# Side-chain swaps in a minibinder for a LexA family regulator

The target is a LexA family transcriptional regulator from Vitreoscilla massiliensis.

Target sequence: MNAVDRAKKALGVTTDLAMAQALGVHATVIGGYKKRESVPLEQCIKIADKTGVDLNWLILGKGIAPDGTSTFTSSDFIKIPVYDIQASAGNGYHNEFEVIIDELWLSPEWVHQQGLYVKDLFCVEVLGDSMAHPPSLIMPKDKVLINRAVIDDDGVFLVRVGAALRLKRLQWLYDGRVTLISDNPIYQPETIDPENMGEAFQVLGHAHSKFGNLL

Starting binder: SPLTWEDLYFIALALASDKEDKKKIDEVYDEADDKIDKVLDEYEEGKISEEEKKDLIGTILLQSSVAVYDILEKKDPIAAALFLAFFIQWARNR

In silico complex, binder last:
């Protein structure tokens, strides 16, 4: 199935004349497309916008066809390891996450849209309820995507405190101290001085997104 | 800032797995430039309409980008998918 055949399928037409009418072009133009086995870029974009068909499928014949069938394979996805936050913390001061419990499969298009780089990403599964409250509302068993390129800002971060890995809201003070906040108010904030903690405190990355079931 | 066609070329080179693939990608862009120059010459000579020129250039841009995608995909399907995402972003904003 070449690109012209896919364009006809997307438009719901079977003849060159019907395709020309749907695109607002003369029928001889379709003959040119068939000869080149290609639909011009601007027409591909117009077809995708009009029909909602996946532009990747229209251009390449890969991905999700108009009938909902998929040609995606496992090699088409970015695979992010999901670590057990508690088991990883139990290994003490190791710089590596050792227990992979799942994989998160991300589309390259989504990673691009978010402005992320694959090399900076990993995921943790949340155990506790310290962030199980607005604004983050990160529930037990949620998977949280961590961007290790962002470590020096306010927001929700994965941090290591001694042997423990924790999700905390960080608020940096003007003197270089940081307040570690649980979004669940039952837990009290803690202000620390990273210089006094030395290697016992480390910011591992920004909590970018969460993935979990709704209640 | 908006992506340019030149930005896509450098992105493709950065995503390429090795020097062999970079050379193939460079050849694809060189050939695309030559084909576009021919279409522009035919338009300037009155041999084709403005609408025909746009269709032919749009076909060259697409076919060249698919060729780059195919080069990348053989060794790194993720690099190919990322290139295509940049190409679609450029195409929608040109």
């Amino acid at each position: 199935m070449n690109a012209v055949d896919r364009a006809k399928k997307a438009l719901g037409v079977t003849t060159d004349l019907a395709m020309a009418q749907a695109l607002g072009v003369h029928a001889t133009v379709i003959g040119g497309y068939k000869k080149r086995e290609s639909v011009p870029l601007e027409q591909c974009i117009k077809i995708a916008d009009k029909t909602g068909v996946d532009l990747n499928w229209l251009i390449l014949g890969k991905g999700i066809a108009p009938d909902g069938t998929s040609t995606f394979t496992s090699s088409d996805f970015i695979k992010i390891p999901v670590y057990d936050i508690q088991a990883s913390a139990g290994n003490g001061y190791h710089n590596e996450f050792e227990v992979i419990i799942d994989e998160l499969w991300l589309s390259p298009e989504w990673v691009h849209q978010q402005g992320l780089y694959v090399k900076d990403l990993f995921c943790v599964e949340v155990l506790g309820d310290s962030m199980a409250h607005p604004p983050s509302l990160i529930m037990p068993k949620d998977k949280v995507l961590i961007n290790r390129a962002v470590i020096d800002d306010d927001g929700v971060f994965l941090v290591r405190v001694g042997a423990a890995l924790r999700l905390k809201r960080l608020q940096w003070l003007y003197d270089g101290r940081v307040t570690l906040i649980s979004d669940n108010p039952i837990y009290q904030p803690e202000t620390i001085d990273p210089e006094n903690m030395g290697e016992a405190f480390q910011v591992l990355g920004h909590a970018h997104s969460k993935f979990g079931n709704l209640l | 800032s908006p992506l340019t066609w030149e930005d896509l070329y450098f992105i493709a080179l950065a995503l390429a797995s090795d020097k062999e693939d970079k050379k193939k990608i460079d050849e694809v862009y060189d050939e695309a430039d030559d084909k576009i120059d021919k279409v522009l010459d035919e338009y300037e000579e009155g041999k084709i309409s403005e609408e025909e020129k746009k269709d032919l250039i749009g076909t060259i841009l697409l076919q060249s980008s698919v060729a780059v995608y195919d080069i990348l995909e053989k060794k790194d399907p993720i690099a190919a998918a990322l290139f295509l995402a940049f190409f679609i972003q450029w195409a929608r904003n040109r």

All structures and outcomes here are computed predictions, not laboratory measurements.

## Variant 1

How does the starting binder respond to Leu56 to Phe and Phe87 to Leu?

Result: It is predicted to bind far more weakly, so the start remains the incumbent, the best design so far. Originally, Leu56 rests against target Arg36 and Phe87 against target Leu41. The variant has no reliable placement, leaving either swap a possible cause.

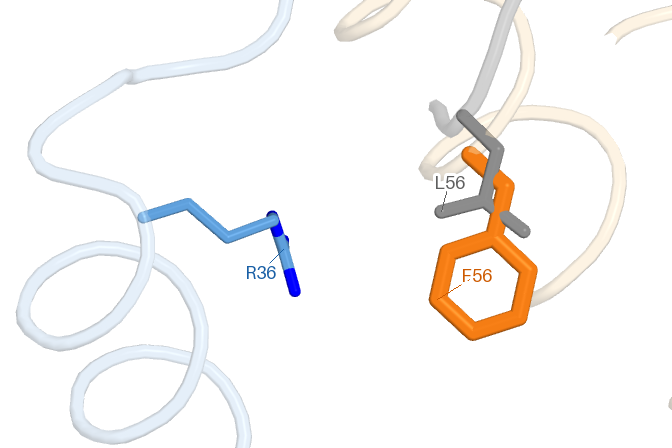
Leu56 to Phe near target Arg36, with the old side chain gray, the new one orange and target residues blue. Throughout, dashed lines are the polar contacts of just the one model drawn; the text goes by what most predictions agree on, which may be fewer bonds.

## Variant 2

What follows from Val66 to Ala and Tyr69 to Leu, both in helix 3?

Result: The model finds binding much less likely, and the incumbent stays. Both original side chains lie against target Leu60. Shrinking them may uncover that hydrophobic residue, though no dependable complex emerges to show it.

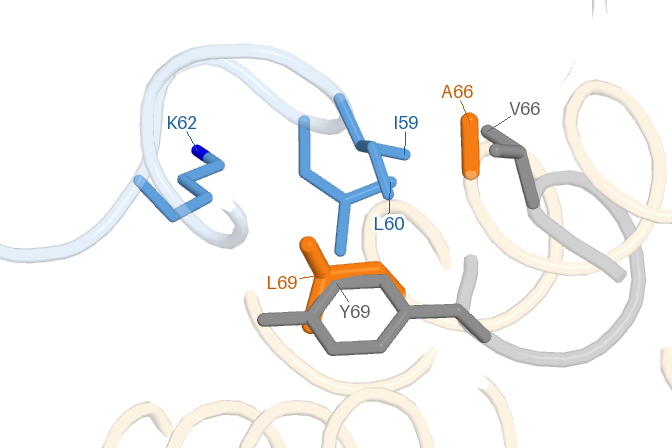
Val66 to Ala and Tyr69 to Leu, with target Ile59, Leu60 and Lys62.

## Variant 3

In helix 4, what do Ile78 to Val and Leu82 to Ile do?

Result: A weaker binder is expected, and neither swap is kept. Binder Ile78 touches target Asp76, Phe77 and Ile78, whereas the shorter valine meets Pro108 instead. Position 82 moves from target Pro108 to His112. The lost reach may explain the decline.

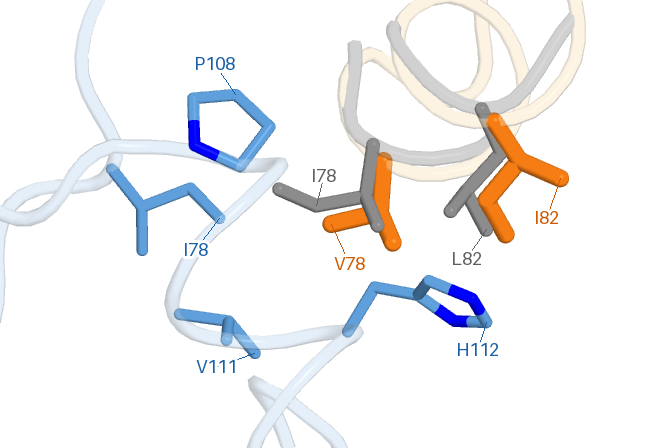
Ile78 to Val and Leu82 to Ile, old binder overlaid on the new pose, with target Ile78, Pro108 and His112.

## Variant 4

How does Ile88 to Trp fare alongside Gln89 to Asn?

Result: Predicted binding is essentially unchanged, so the incumbent stands. Ile88 touches target Leu55; tryptophan also reaches Leu41, Ile45 and Ile59 and hydrogen-bonds to Asn56. Asn89, however, loses glutamine's hydrogen bond to target His112, and contacts with target Ser75 and Phe77 lapse. Gains and losses may cancel.

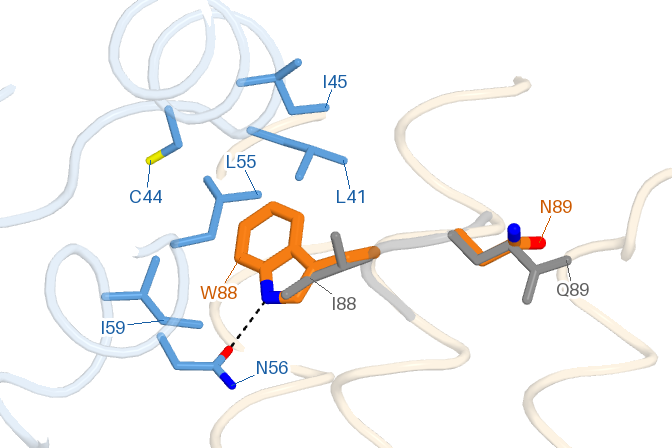
Ile88 to Trp and Gln89 to Asn, old binder overlaid on the new pose, with target Leu41, Leu55, Asn56 and Ile59.

## Variant 5

What comes of Tyr69 to Phe, Gln89 to Asn and Ala91 to Gly?

Result: This is expected to be a much weaker binder and is dropped. In the incumbent, these positions meet target Leu60, His112 and Leu41, respectively. Each swap trims a side chain, and glycine can loosen a helix, but without a trustworthy pose the cause stays open.

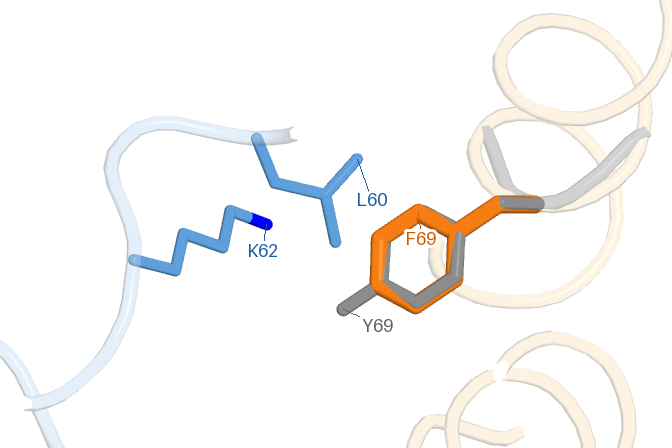
Tyr69 to Phe, overlaid on the earlier design's pose, with target Leu60 and Lys62.

## Variant 6

Where do Gly58 to Val, Ala81 to Phe and Phe87 to Val lead?

Result: Binding becomes far less likely, by the model, and the incumbent holds. Gly58 makes a backbone hydrogen bond with target Leu41, which Phe87 also touches, while Ala81 faces target Pro108. Crowding at 58 or 81, or a gap at 87, could explain why no convincing complex forms.

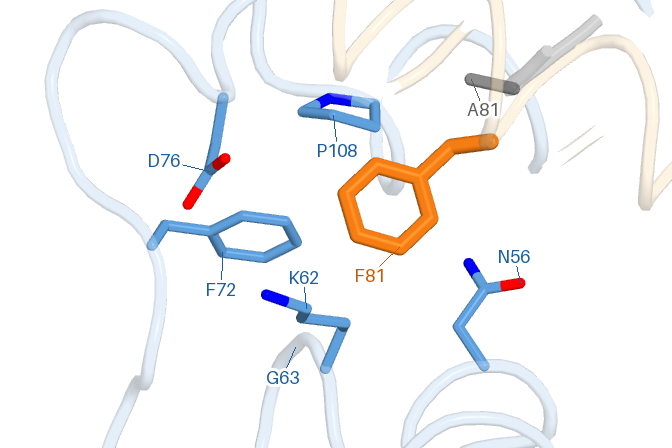
Ala81 to Phe, with target Asn56, Asp76 and Pro108.

## Variant 7

What is the effect of Val66 to Ile with Glu73 to Ile?

Result: The variant is predicted to bind more weakly and is set aside. Ile66 keeps valine's contact with target Leu60 and adds Ile59, but uncharged Ile73 gives up the salt bridge to target Lys62. Helix 4 also slips off target Ser75 and Phe77. These losses probably outweigh the added packing.

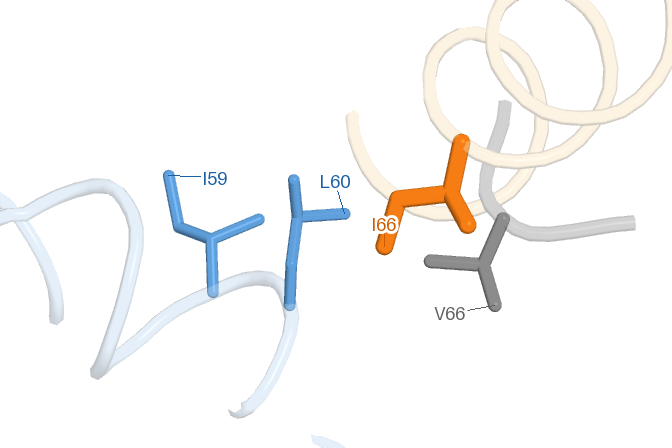
Val66 to Ile, with target Ile59 and Leu60.

## Variant 8

How do Asp41 to Asn, Gly58 to Asp and Gln63 to Glu play out?

Result: The model expects a weaker binder, leaving the incumbent in place. Binder position 41 has no lasting target contact either way. Asp58 trades glycine's backbone bond with target Leu41 for a bond to the backbone of Glu42, whose negative charge may repel it. Gln63 donates a hydrogen bond to the backbone of target Arg36; glutamate cannot, and only grazes Arg36 and Ser38.

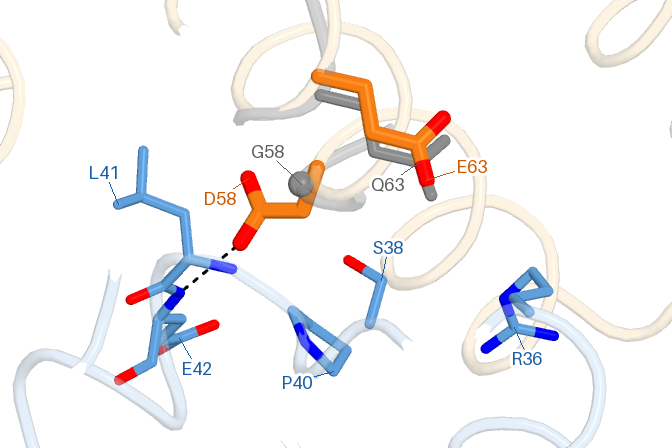
Gly58 to Asp and Gln63 to Glu, with target Arg36, Ser38, Leu41 and Glu42.

## Variant 9

What happens with Asp55 to Glu, Glu73 to Phe and Trp90 to Ile?

Result: Much weaker binding is predicted, and the swaps are discarded. In the incumbent, Asp55 leans on target Pro40, Glu73 pairs with Lys62, and Trp90 brushes Leu41. Phenylalanine cannot make that salt bridge, but the variant's placement is too uncertain to assign blame.

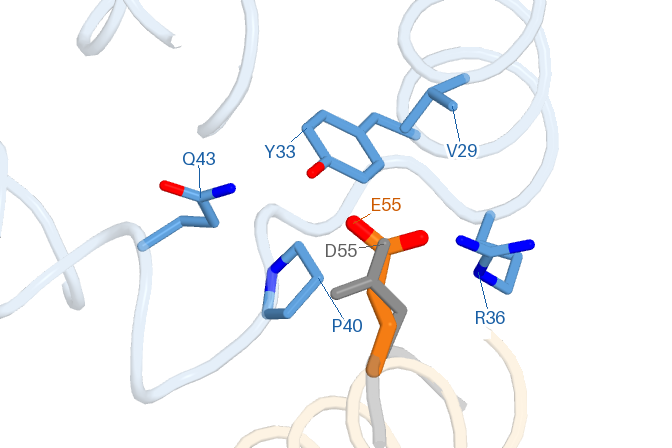
Asp55 to Glu, overlaid on the earlier design's pose, with target Arg36 and Pro40.

## Variant 10

What about Asp55 to Arg, Val66 to Ile and Ile78 to Ser?

Result: By the model, this variant is far less likely to bind; the incumbent remains. No reliable pose appears. Ile66 still allows one in variant 7, so suspicion leans toward the charge reversal beside target Pro40, or small, polar serine replacing the isoleucine against target Phe77 and Ile78.

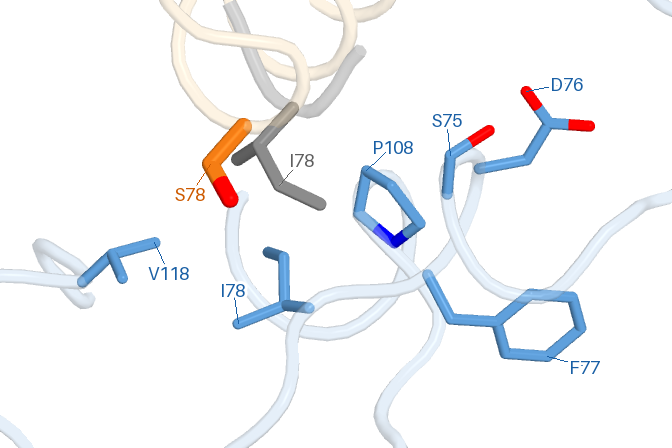
Ile78 to Ser, with target Asp76, Phe77 and Ile78.

## Variant 11

How does the binder take Gln63 to Leu and Ile88 to Phe?

Result: It is expected to be a far weaker binder, with no settled pose, and is not kept. Leucine cannot replace glutamine's hydrogen bond to target Arg36. That seems the likelier cause, since variant 4 accommodates an even larger ring beside target Leu55.

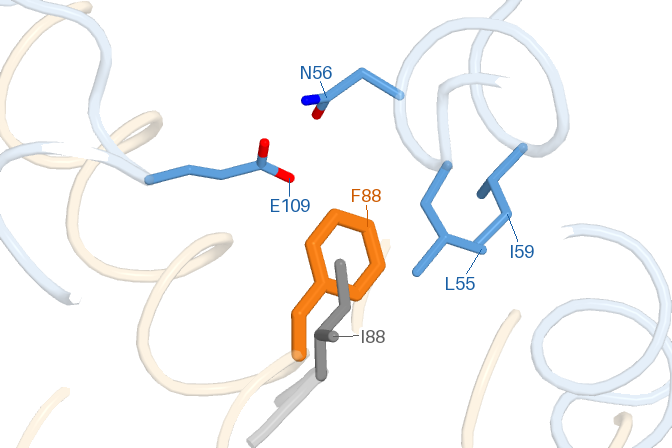
Ile88 to Phe, with target Leu55, Asn56 and Ile59.

## Variant 12

What do Asp55 to Glu and Ile78 to Met bring?

Result: Predicted binding is far weaker, so the incumbent continues. Both swaps preserve chemical character but add length and flexibility, beside target Pro40 and Phe77 respectively. Shape may matter here, though the model offers no credible complex to check.

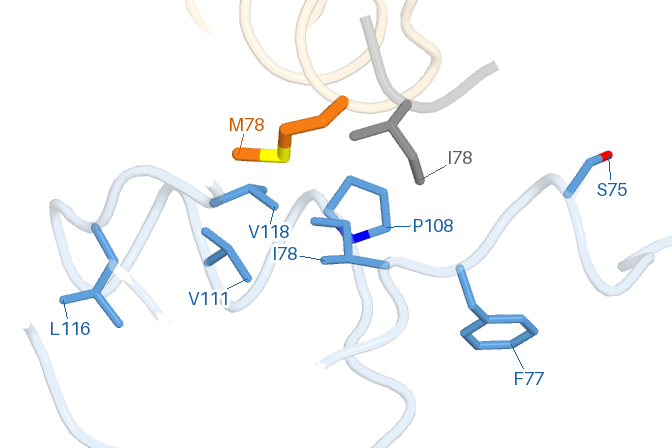
Ile78 to Met, with target Phe77, Ile78 and Pro108.

## Variant 13

What do the neighboring swaps Gly58 to Asn and Thr59 to Trp produce?

Result: Binding is much less likely, by the model, and both are dropped. Gly58 bonds to the backbone of target Leu41, while Thr59 skims target Arg36, Ser38, Pro40 and Leu41. Added bulk may obstruct this close approach; the variant finds no firm placement.

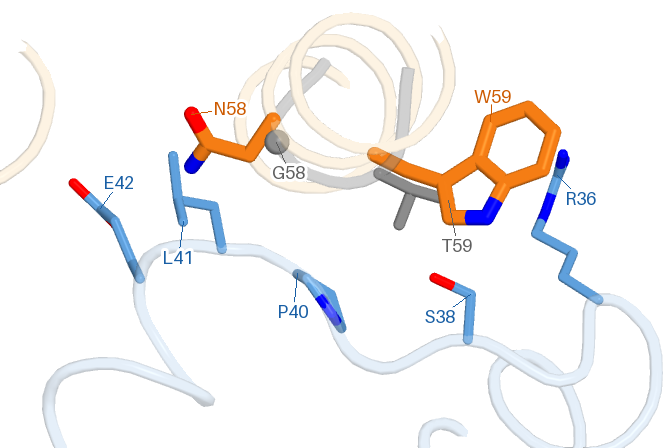
Gly58 to Asn and Thr59 to Trp, with target Arg36, Ser38, Pro40 and Leu41.

## Variant 14

How do Leu84 to Phe and Phe86 to Tyr perform in helix 4?

Result: The variant is predicted to bind more tightly and becomes the incumbent. Leu84 touches target Asn56 and Leu60; phenylalanine covers Ile59 and Leu60, a more hydrophobic pairing that plausibly suits its ring. Tyr86 stays against target His112 and adds a hydroxyl group. Neither swap can be credited alone.

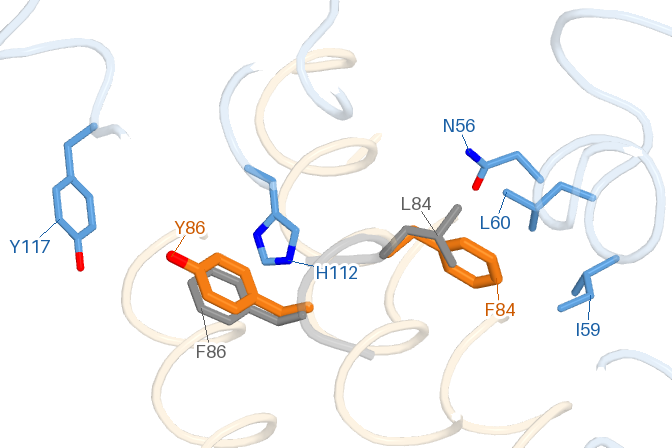
Leu84 to Phe and Phe86 to Tyr, with target Ile59, Leu60 and His112.

## Variant 15

What follows from Leu61 to Phe, Leu62 to Ile and Ala81 to Val?

Result: A stronger binder is expected, and all three swaps join the incumbent. Phe61 reaches target Leu41, where leucine has no steady contact. Ile62 keeps target Leu41 and Ile59, and Val81 extends from target Pro108 to Glu109. Gly58 regains its backbone bond, Tyr86 hydrogen-bonds to target His112, and binder Ile78 exchanges target Asp76 for Pro108. Together, these suggest a snugger fit.

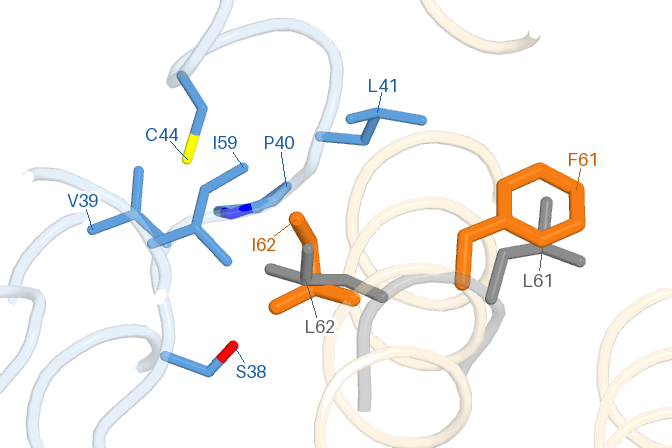
Leu61 to Phe and Leu62 to Ile, with target Pro40, Leu41 and Ile59.

## Variant 16

What do Ile62 to Leu and Glu73 to Asp change?

Result: The model predicts far weaker binding, and the incumbent is retained. Locally, little explains so large a drop: Leu62 still touches target Leu41 and Ile59, and Asp73 still pairs with target Lys62 near Asp76. Elsewhere, Gly58 and Phe61 lose target Leu41, and binder Ile78 loses Pro108, suggesting looser seating.

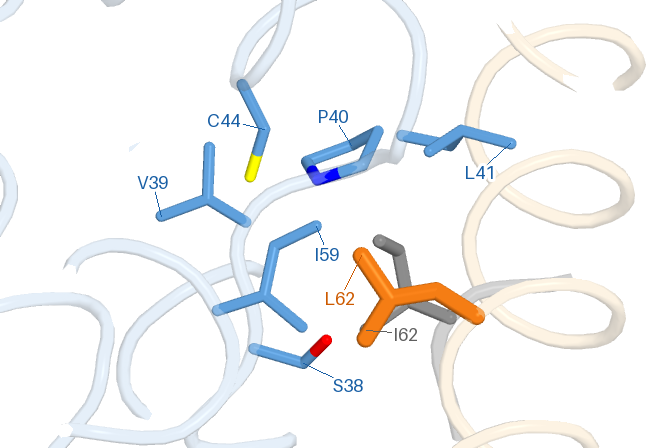
Ile62 to Leu, with target Leu41 and Ile59.

## Variant 17

How does Thr59 to Asp combine with Ile62 to Leu?

Result: A weaker binder is expected, so neither carries forward. The pose shifts: Leu62 keeps its partners, but Asp59 grazes only target Arg36 and Ser38, no longer Pro40 or Leu41. Gln63 gains a hydrogen bond to target Ser38, while Asp55 leaves target Pro40, and Gly58 and Phe61 again lose Leu41. That repeated loss suggests Ile62 helps seat this helix once Phe61 is present.

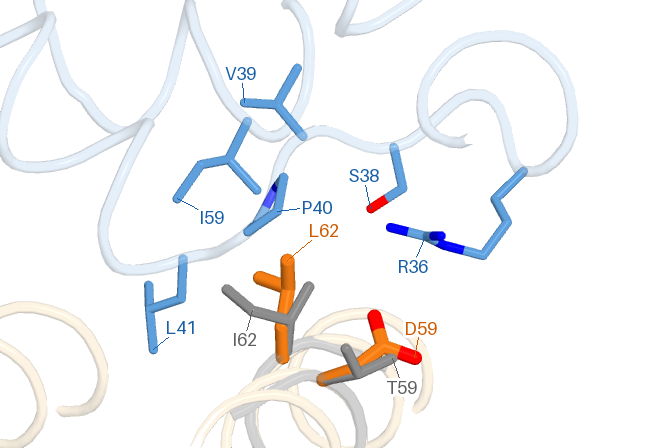
Thr59 to Asp and Ile62 to Leu, old binder overlaid on the new pose, with target Arg36, Ser38 and Leu41.

## Variant 18

What comes of Glu51 to Val, Asp55 to Gly and Ile88 to Pro?

Result: The variant is far less likely to bind, by the model, and the incumbent stays. Glu51 has no stable target contact, but Asp55 touches target Pro40 and Ile88 touches Leu55. Glycine and proline both tend to destabilize helices, which may explain the lack of a dependable pose.

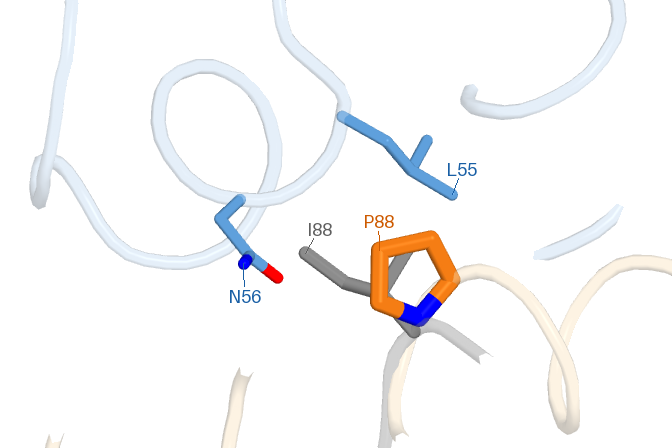
Ile88 to Pro, with target Leu55 and Asn56.

## The final design

Variant 15 is the best overall, carrying Leu61 to Phe, Leu62 to Ile, Ala81 to Val, Leu84 to Phe and Phe86 to Tyr. It is predicted to bind far more tightly than the start, with a confidently modelled interface.

Final binder: SPLTWEDLYFIALALASDKEDKKKIDEVYDEADDKIDKVLDEYEEGKISEEEKKDLIGTIFIQSSVAVYDILEKKDPIAAVLFFAYFIQWARNR

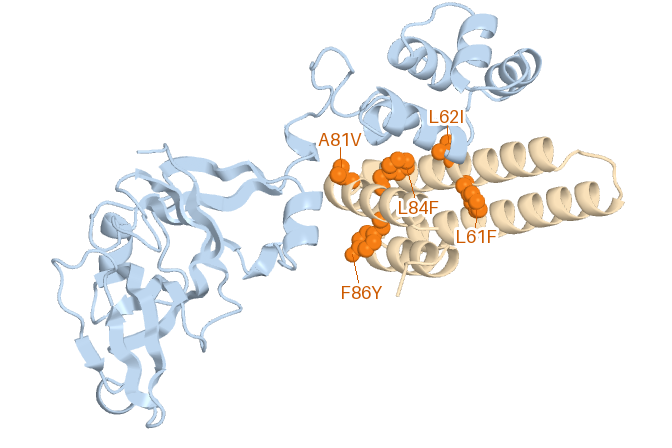
The final complex, with the target pale blue, the binder pale orange and side chains that differ from the start as orange spheres.

## What this target wants

The predictions favor hydrophobic cover over the target's helical patch. Binder Phe61, Ile62, Phe87, Trp90 and Ala91 surround target Leu41; Val66, Tyr69 and Phe84 cover Leu60; and Ile88 meets Leu55. Nearby, branched binder residues Ile78, Val81 and Leu82 gather on target Pro108.

Favored polar partners are binder Gln63 for the backbone of target Arg36, Tyr86 for His112, Glu73 for Lys62, Arg92 for Asp49 and Arg94 for Glu42. Binder Gly58 allows a close backbone approach to target Leu41, and Asp55 sits against Pro40.

Because the swaps come in groups, the cautions are inferences. The predictions argue against bulk or negative charge at binder positions 58 and 59, shrinking the hydrophobic cover, helix-breaking residues, and replacing Asp55, Gln63, Glu73 or Ile78, even with close relatives.